# Shaping a nanobody against a Sulfitobacter succinate dehydrogenase

The target is a succinate dehydrogenase from Sulfitobacter, and the chain used here may represent only one domain of the protein.

Target sequence: MIRACLFTAIVALSACAEVQTAADKTGRKAATSAVTEVIAINFPQVPKPLIETFTGCIIDNAAAVEVRELAKASIVGVDDDTVAVVRNVMSRPATQTCLRDRALTSL

The site combines helical surface with two loops, one around target P47 and the other at the end of the chain, from L104 to L107. Many of its side chains are nonpolar.

The binder is a nanobody, starting from this sequence: QLQLVESGGGLVQAGGSMRLSCAASRNIANYIVGWHRQAPGKQRELVAKIILGLTSYADSVKGRFTISRDNTKNTVYLQMNSLKVEDTAVYYCAAQRPGQEEVYWGQGTQVTVSS

The two are predicted to dock like this:
Amino acid sequence: MIRACLFTAIVALSACAEVQTAADKTGRKAATSAVTEVIAINFPQVPKPLIETFTGCIIDNAAAVEVRELAKASIVGVDDDTVAVVRNVMSRPATQTCLRDRALTSL
Amino acid sequence: QLQLVESGGGLVQAGGSMRLSCAASRNIANYIVGWHRQAPGKQRELVAKIILGLTSYADSVKGRFTISRDNTKNTVYLQMNSLKVEDTAVYYCAAQRPGQEEVYWGQGTQVTVSS
Repeated sequence: MIRACLFTAIVALSACAEVQTAADKTGRKAATSAVTEVIAINFPQVPKPLIETFTGCIIDNAAAVEVRELAKASIVGVDDDTVAVVRNVMSRPATQTCLRDRALTSL
Repeated sequence: QLQLVESGGGLVQAGGSMRLSCAASRNIANYIVGWHRQAPGKQRELVAKIILGLTSYADSVKGRFTISRDNTKNTVYLQMNSLKVEDTAVYYCAAQRPGQEEVYWGQGTQVTVSS
């Protein structure tokens, strides 16, 4: 199935890319909802205007498996495992760099 | 209105250390707080800023200066180590709520580094 898309070269690549991009966008929107809920409840010290920044940095630095887990949690409900995924991604050096770069844009 | 008062400036020899304080008239835990400085004849420049535990520094002070916050005292600090004559300036504290345009400024505190 995936090999068929790759073998039929340029036109097939466009179609596969569009389907994958749409699925990625849907997964990211669902994961965004779950992460937003985790931040709002478990990290109340984060000012409301920065929740979007924290959420974006977490999603941008999560592995594909983690994004899918977060997306699933937006449907079945956030639990302790969901919070643990968010904490794990948030602690990564790349996520911390993202937060520093995006949360400190004023002044 | 938020009021900011800087303190801790003075005269120090090159290579020395000094800590500046910025006391706020109300809770600033969710503000971006920064230190700027203005040397004679130069434009005011950003030195360091902090929100929550996230910090950023000007290249000229990285590794020598540390910004920090004590939430229990509504106070932000600038620890300045390995001071250079080039660090001589008036240091200003500034604060801004995320997503807001208004910036609150302190009166400034003089730091003079002698060789």

Residues are numbered sequentially along each chain, without an antibody numbering scheme. All structures here are computed, and each variant's rank comes from a prediction of its interface, with no affinity measured.

In the starting model, the binder's CDR1 places N30 against target P47 and I32 against target L107. CDR2 contributes hydrogen bonds from K49 and packing from I51, L52 and L54, while CDR3 meets the target through Q96, P98 and V103.

## Nonpolar contacts across the three CDRs

Replacing P with V at position 98, in CDR3, gives a variant that ranks better than the start. Proline rests against target L50, whereas valine reaches both P49 and L50. Elsewhere, binder I32 gains contact with target L104, and binder Q96 gains a hydrogen bond to target S106. The branched side chain may cover this nonpolar patch more fully, or removing the proline ring may let the loop settle differently. This becomes the best design so far.

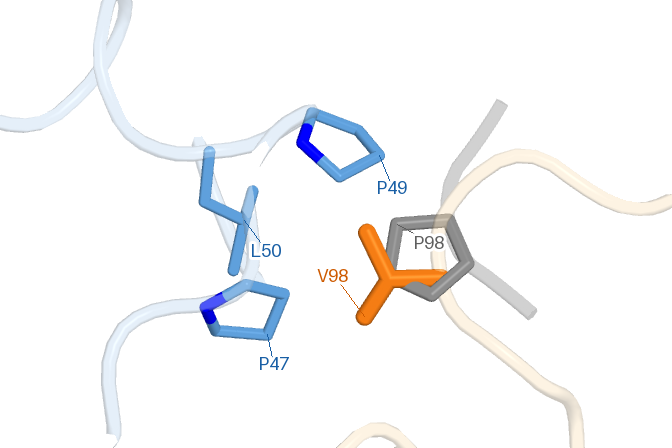
P to V at binder position 98, with the old side chain in gray, the new one in orange, and target P47, P49 and L50 in blue. These views use one predicted model apiece and draw its polar contacts as dashes; only those that persist from model to model count as bonds in the text.

With L to M at position 54, in CDR2, the design ranks worse, so leucine stays. Methionine keeps the contacts with target L99 and R100 and adds A103, while binder I32 loses touch with target L104. Reaching more residues need not mean fitting better, and the less flexible leucine may suit this surface more closely.

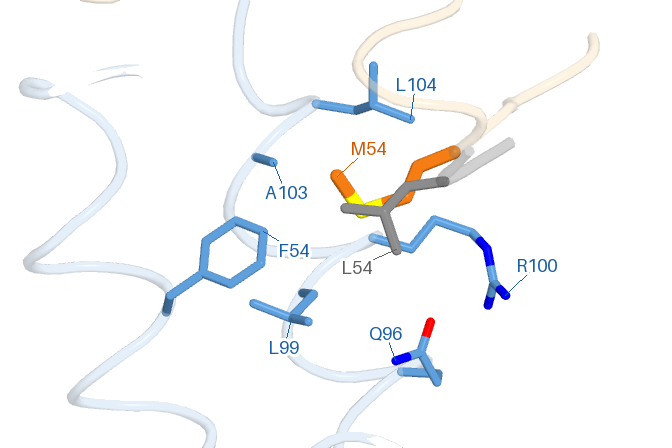
L to M at binder position 54, near target L99, R100, A103 and L104.

The variant with I to T at position 32, in CDR1, ranks far worse and is set aside. Isoleucine lies against target L104 and L107, but threonine reaches only L107. Binder A94 also loses contact with L107, and the hydrogen bond from binder Q96 to target S106 disappears. A smaller side chain bearing a hydroxyl is probably a poor partner for two leucines.

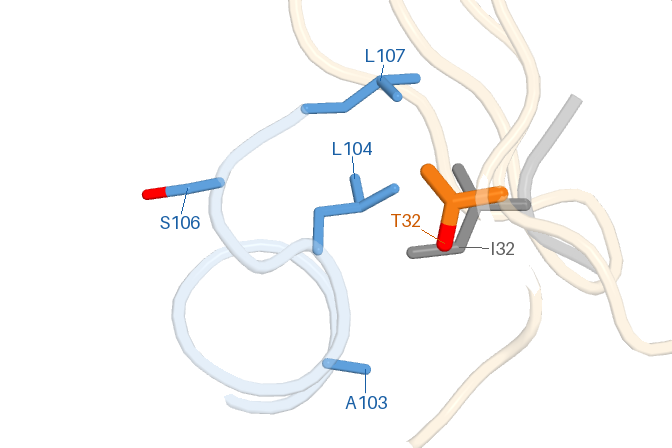
I to T at binder position 32, beside target L104, S106 and L107.

Two replacements together, N to Y at position 30 and V to I at position 33, leave the rank about the same. Position 30 still lies against target P47, and position 33 still only grazes target L107. The added bulk finds no new partner, and neither replacement is kept.

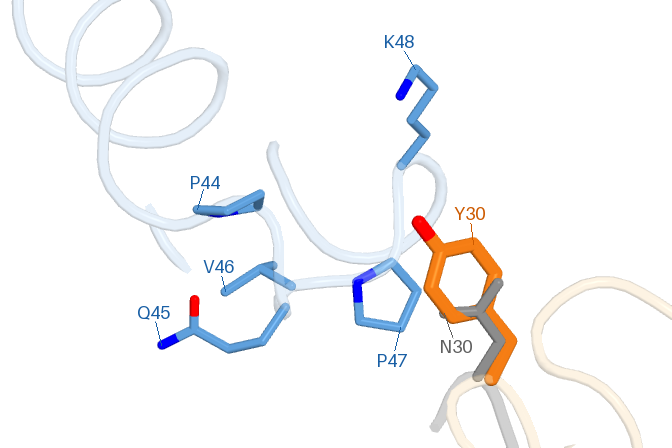
N to Y at binder position 30, alongside the target stretch from P44 to K48.

## CDR2 and the surface around target L104

Changing G to V at position 53 makes the design rank worse, and glycine remains. Neither residue holds a steady contact with the target, so the contacts do not explain the drop.

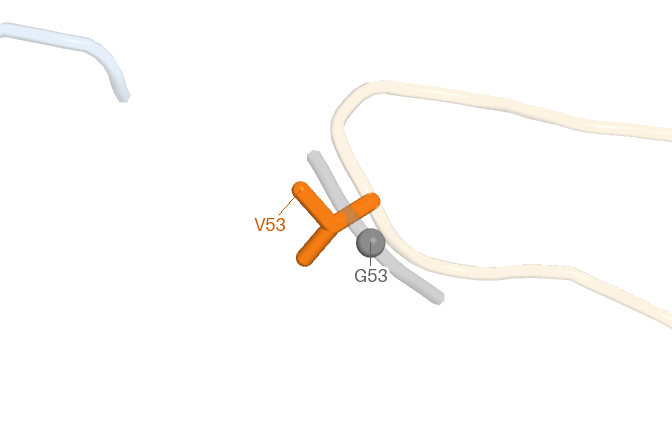
G to V at binder position 53, with no target residue near enough to be drawn.

S to G at position 56 ranks level with the best design so far and is not carried forward. Both residues merely brush target L104, which suggests that the serine hydroxyl contributes little to the interface.

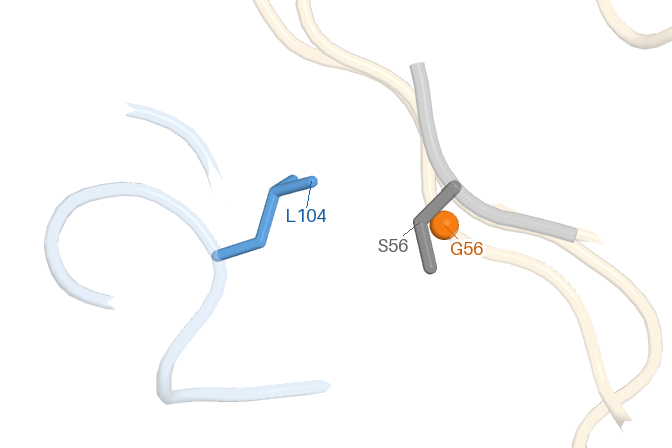
S to G at binder position 56, near target L104.

A variant combining K to Y at position 49 with L to D at position 52 ranks far worse and is dropped. Beforehand, the lysine lies against target L104 and hydrogen bonds to the backbone of L104 and S106, while the leucine nestles among target Q45, V46, P47 and F54. Afterward, the binder cannot be placed with confidence. Tyrosine lacks lysine's flexible reach and ammonium group, and aspartate brings charge to a largely nonpolar patch. Either or both could be responsible.

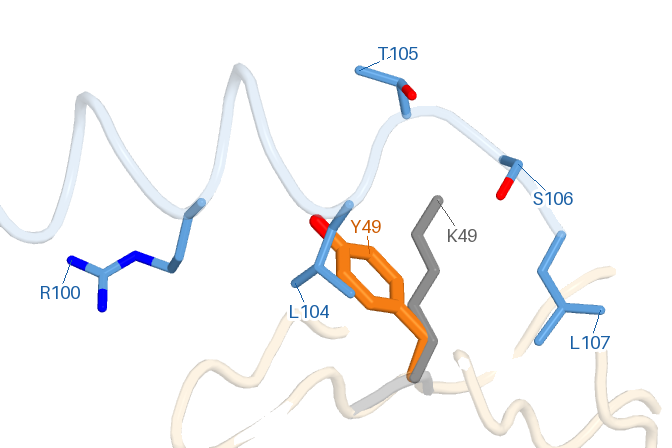
K to Y at binder position 49, overlaid on the earlier design's pose, with target R100 and L104 to L107.

Replacing I with R at position 50 makes little difference to the rank, and isoleucine is retained. Either residue only skims target L104, which may be why a charge is tolerated. Binder K49 gains contact with target L107, while binder I32 loses target L104 and binder Q96 loses its hydrogen bond to target S106. Such contacts can evidently shift without moving the rank.

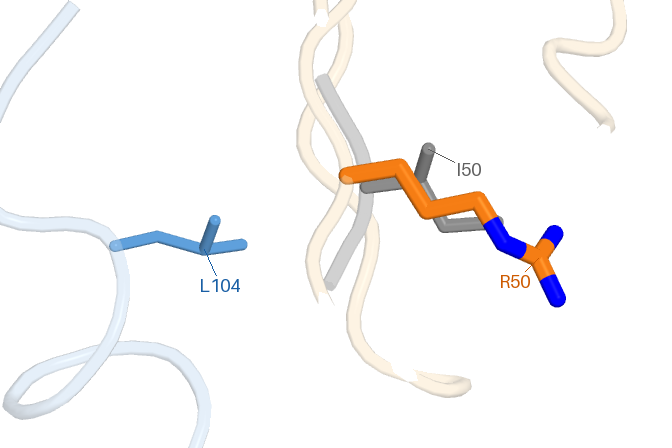
I to R at binder position 50, near target L104.

## Around target P47 to L50 and the terminal loop

V to G at position 98 ranks far worse, so valine stays. The side chain that covered target P49 and L50 is gone, and the model finds no dependable binding orientation. The order of valine, then proline, then glycine is consistent with a need for nonpolar coverage here, although glycine may also loosen CDR3.

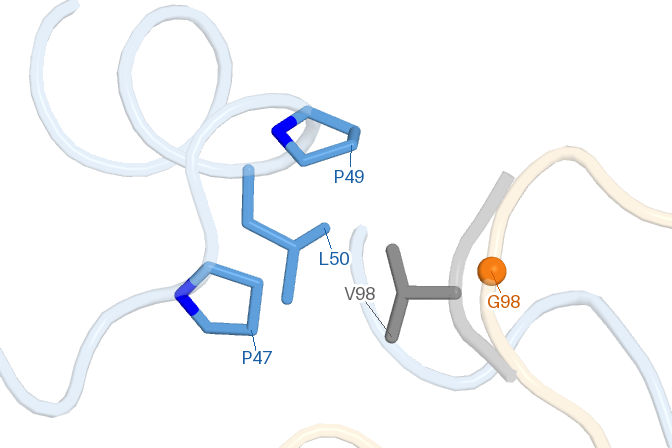
V to G at binder position 98, overlaid on the earlier design's pose, with target P47, P49 and L50.

When I to F at position 51 accompanies V to P at position 98, the variant ranks far worse and is discarded. The isoleucine had contacted target L104, and the valine P49 and L50, but the new complex is too uncertain to assign contacts. Because restoring proline leaves F51 as the only difference from the start, a poorly fitting aromatic ring plausibly adds to the cost of losing valine.

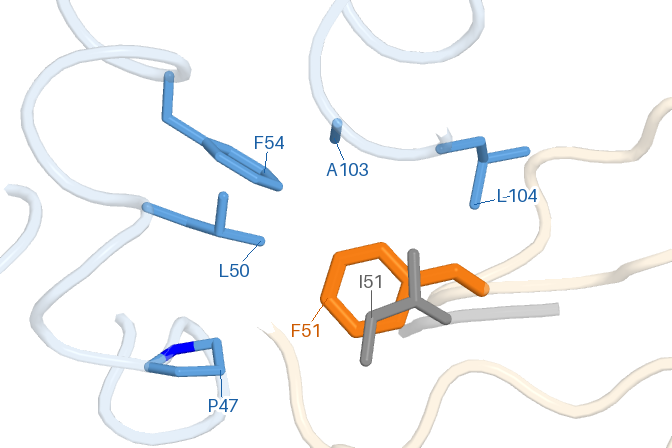
I to F at binder position 51, among target L50, F54, A103 and L104.

The design also ranks far worse with Q to Y at position 96, in CDR3, and glutamine is kept. It hydrogen bonds to target S106 and the backbone of L107, whereas the tyrosine variant has no reliable placement. A large, rigid ring may not fit beside the end of the target chain.

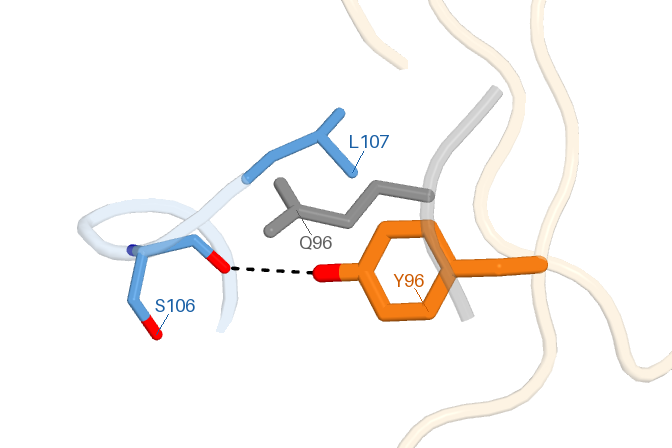
Q to Y at binder position 96, beside target S106 and L107.

Pairing A to S at position 29 with N to D at position 30 yields a variant that ranks better, and both replacements join V98 in the best design so far. Position 29 still has no lasting target contact, and aspartate rests on target P47 as asparagine did. The contacts do not account for the gain, and neither replacement can be credited alone.

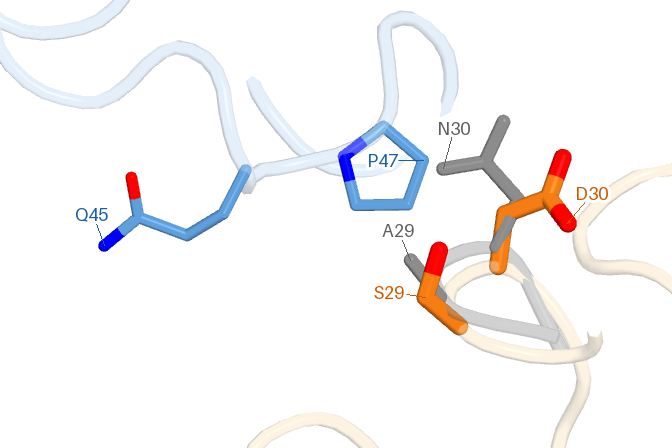
A to S at binder position 29 and N to D at position 30, near target Q45 and P47.

A to L at position 95 ranks far worse and is not adopted. Alanine makes only glancing contact with target L107, and with leucine the binder's position becomes uncertain. The larger side chain may crowd the base of CDR3, where neighboring residues meet that target leucine.

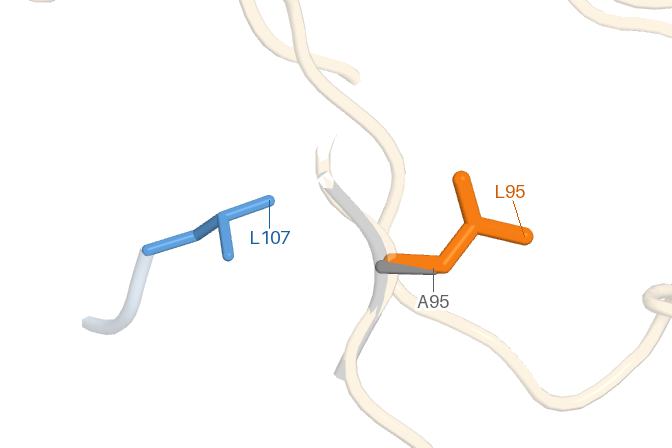
A to L at binder position 95, overlaid on the earlier design's pose, with target L107.

After I to V at position 32, the design ranks worse. Valine still touches target L104 and L107 and adds S106, while binder I51 gains target L50. However, binder H36 loses target L107, and binder Q96 trades its hydrogen bond to target S106 for simple packing. Together with the threonine result, this suggests that both size and nonpolar character matter at position 32, which remains isoleucine.

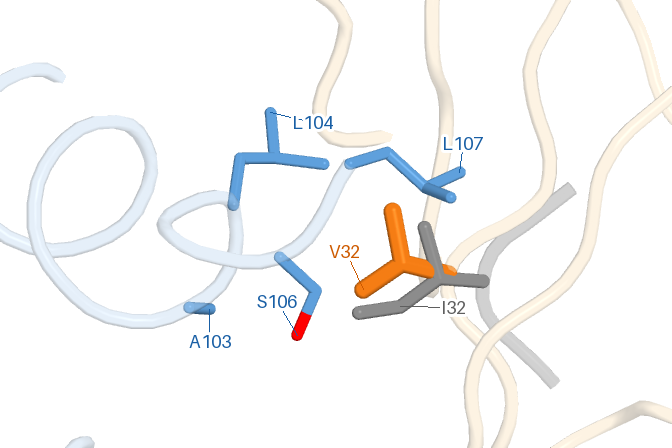
I to V at binder position 32, beside target L104, S106 and L107.

## The helical surface facing CDR2

The combination of L to V at position 54 and V to I at position 103 ranks far worse, and neither is kept. Position 54 still meets target L99 and R100, and position 103 still meets target L107. Target R100 even gains a hydrogen bond from the backbone of binder T55 and a contact with binder S56. These contacts leave the large drop unexplained, and it cannot be assigned to one replacement.

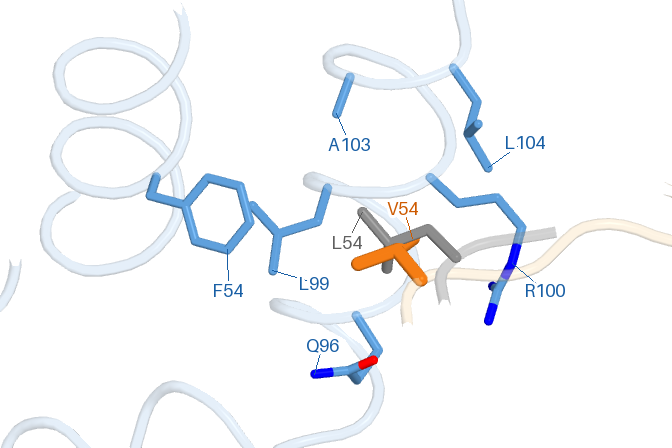
L to V at binder position 54, near target L99, R100, A103 and L104.

With G to W at position 53, the variant ranks better and becomes the best design so far. Where glycine had no steady partner, tryptophan lies against target F54 and M90 and hydrogen bonds to target Q96. The backbone of binder T55 also gains a hydrogen bond to target R100. An indole offers both a broad nonpolar face and an NH donor. It probably succeeds by spanning a gap that valine is too short to cross.

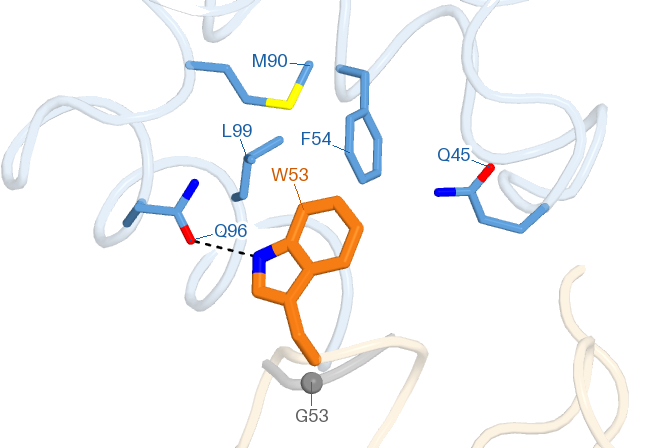
G to W at binder position 53, with target Q45, F54, M90, Q96 and L99.

## The CDR3 side of the interface

Q to T at binder position 96 ranks about the same and is not carried forward. Glutamine's hydrogen bonds to target S106 and the L107 backbone give way to threonine packing against L107. Those bonds therefore appear replaceable, which supports bulk as the likelier problem with tyrosine.

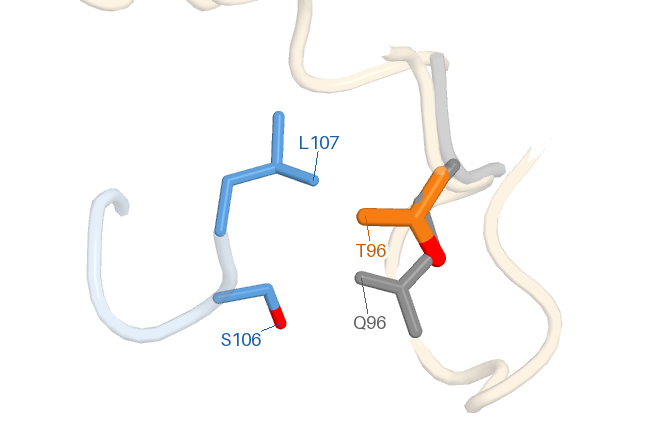
Q to T at binder position 96, beside target S106 and L107.

The rank is essentially unchanged by G to A at position 99, so glycine stays. Alanine touches target P49 where glycine had no steady contact, but this small addition brings no clear predicted benefit.

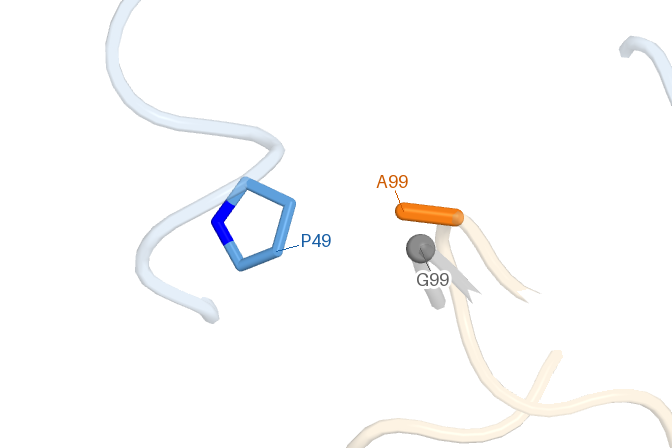
G to A at binder position 99, near target P49.

## The interface as a whole

The best design overall carries S29, D30, W53 and V98. It ranks far better than the start, and its interface is predicted with confidence.

Its sequence is: QLQLVESGGGLVQAGGSMRLSCAASRNISDYIVGWHRQAPGKQRELVAKIILWLTSYADSVKGRFTISRDNTKNTVYLQMNSLKVEDTAVYYCAAQRVGQEEVYWGQGTQVTVSS

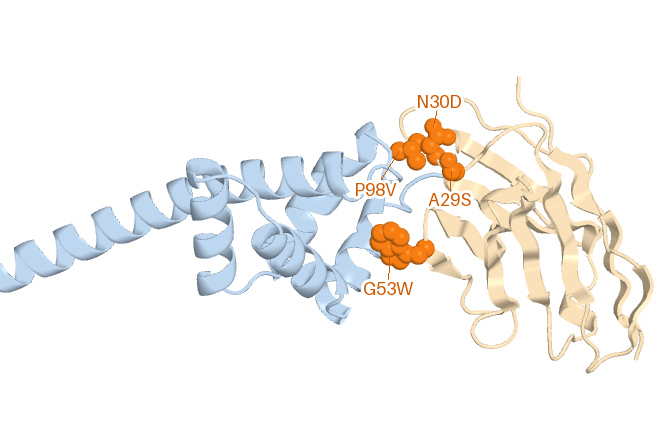
The final complex, with the target in pale blue, the binder in pale orange, and side chains that differ from the start as orange spheres.

The predictions favor a binder that covers this target's nonpolar patches with closely fitting side chains. Isoleucine at position 32 spans target L104 and L107, with binder H36, A94 and V103 also surrounding L107. Valine at 98 covers target P49 and L50, and tryptophan at 53 reaches target F54, M90 and Q96. Leucine is preferred to methionine at 54, against target L99. The favored CDR2 also keeps K49 for hydrogen bonds to the target backbone and I51 and L52 for packing, although these were changed only in paired replacements. In CDR1, S29 and D30 are favored as a pair.

Binder positions 50, 56 and 99 tolerate the replacements tried, and 96 accepts either glutamine or threonine. The predictions argue against a smaller or polar residue at 32, glycine at 98, added bulk at 95 or 96 and probably 51, and a branched side chain at 53 that stops short of the target.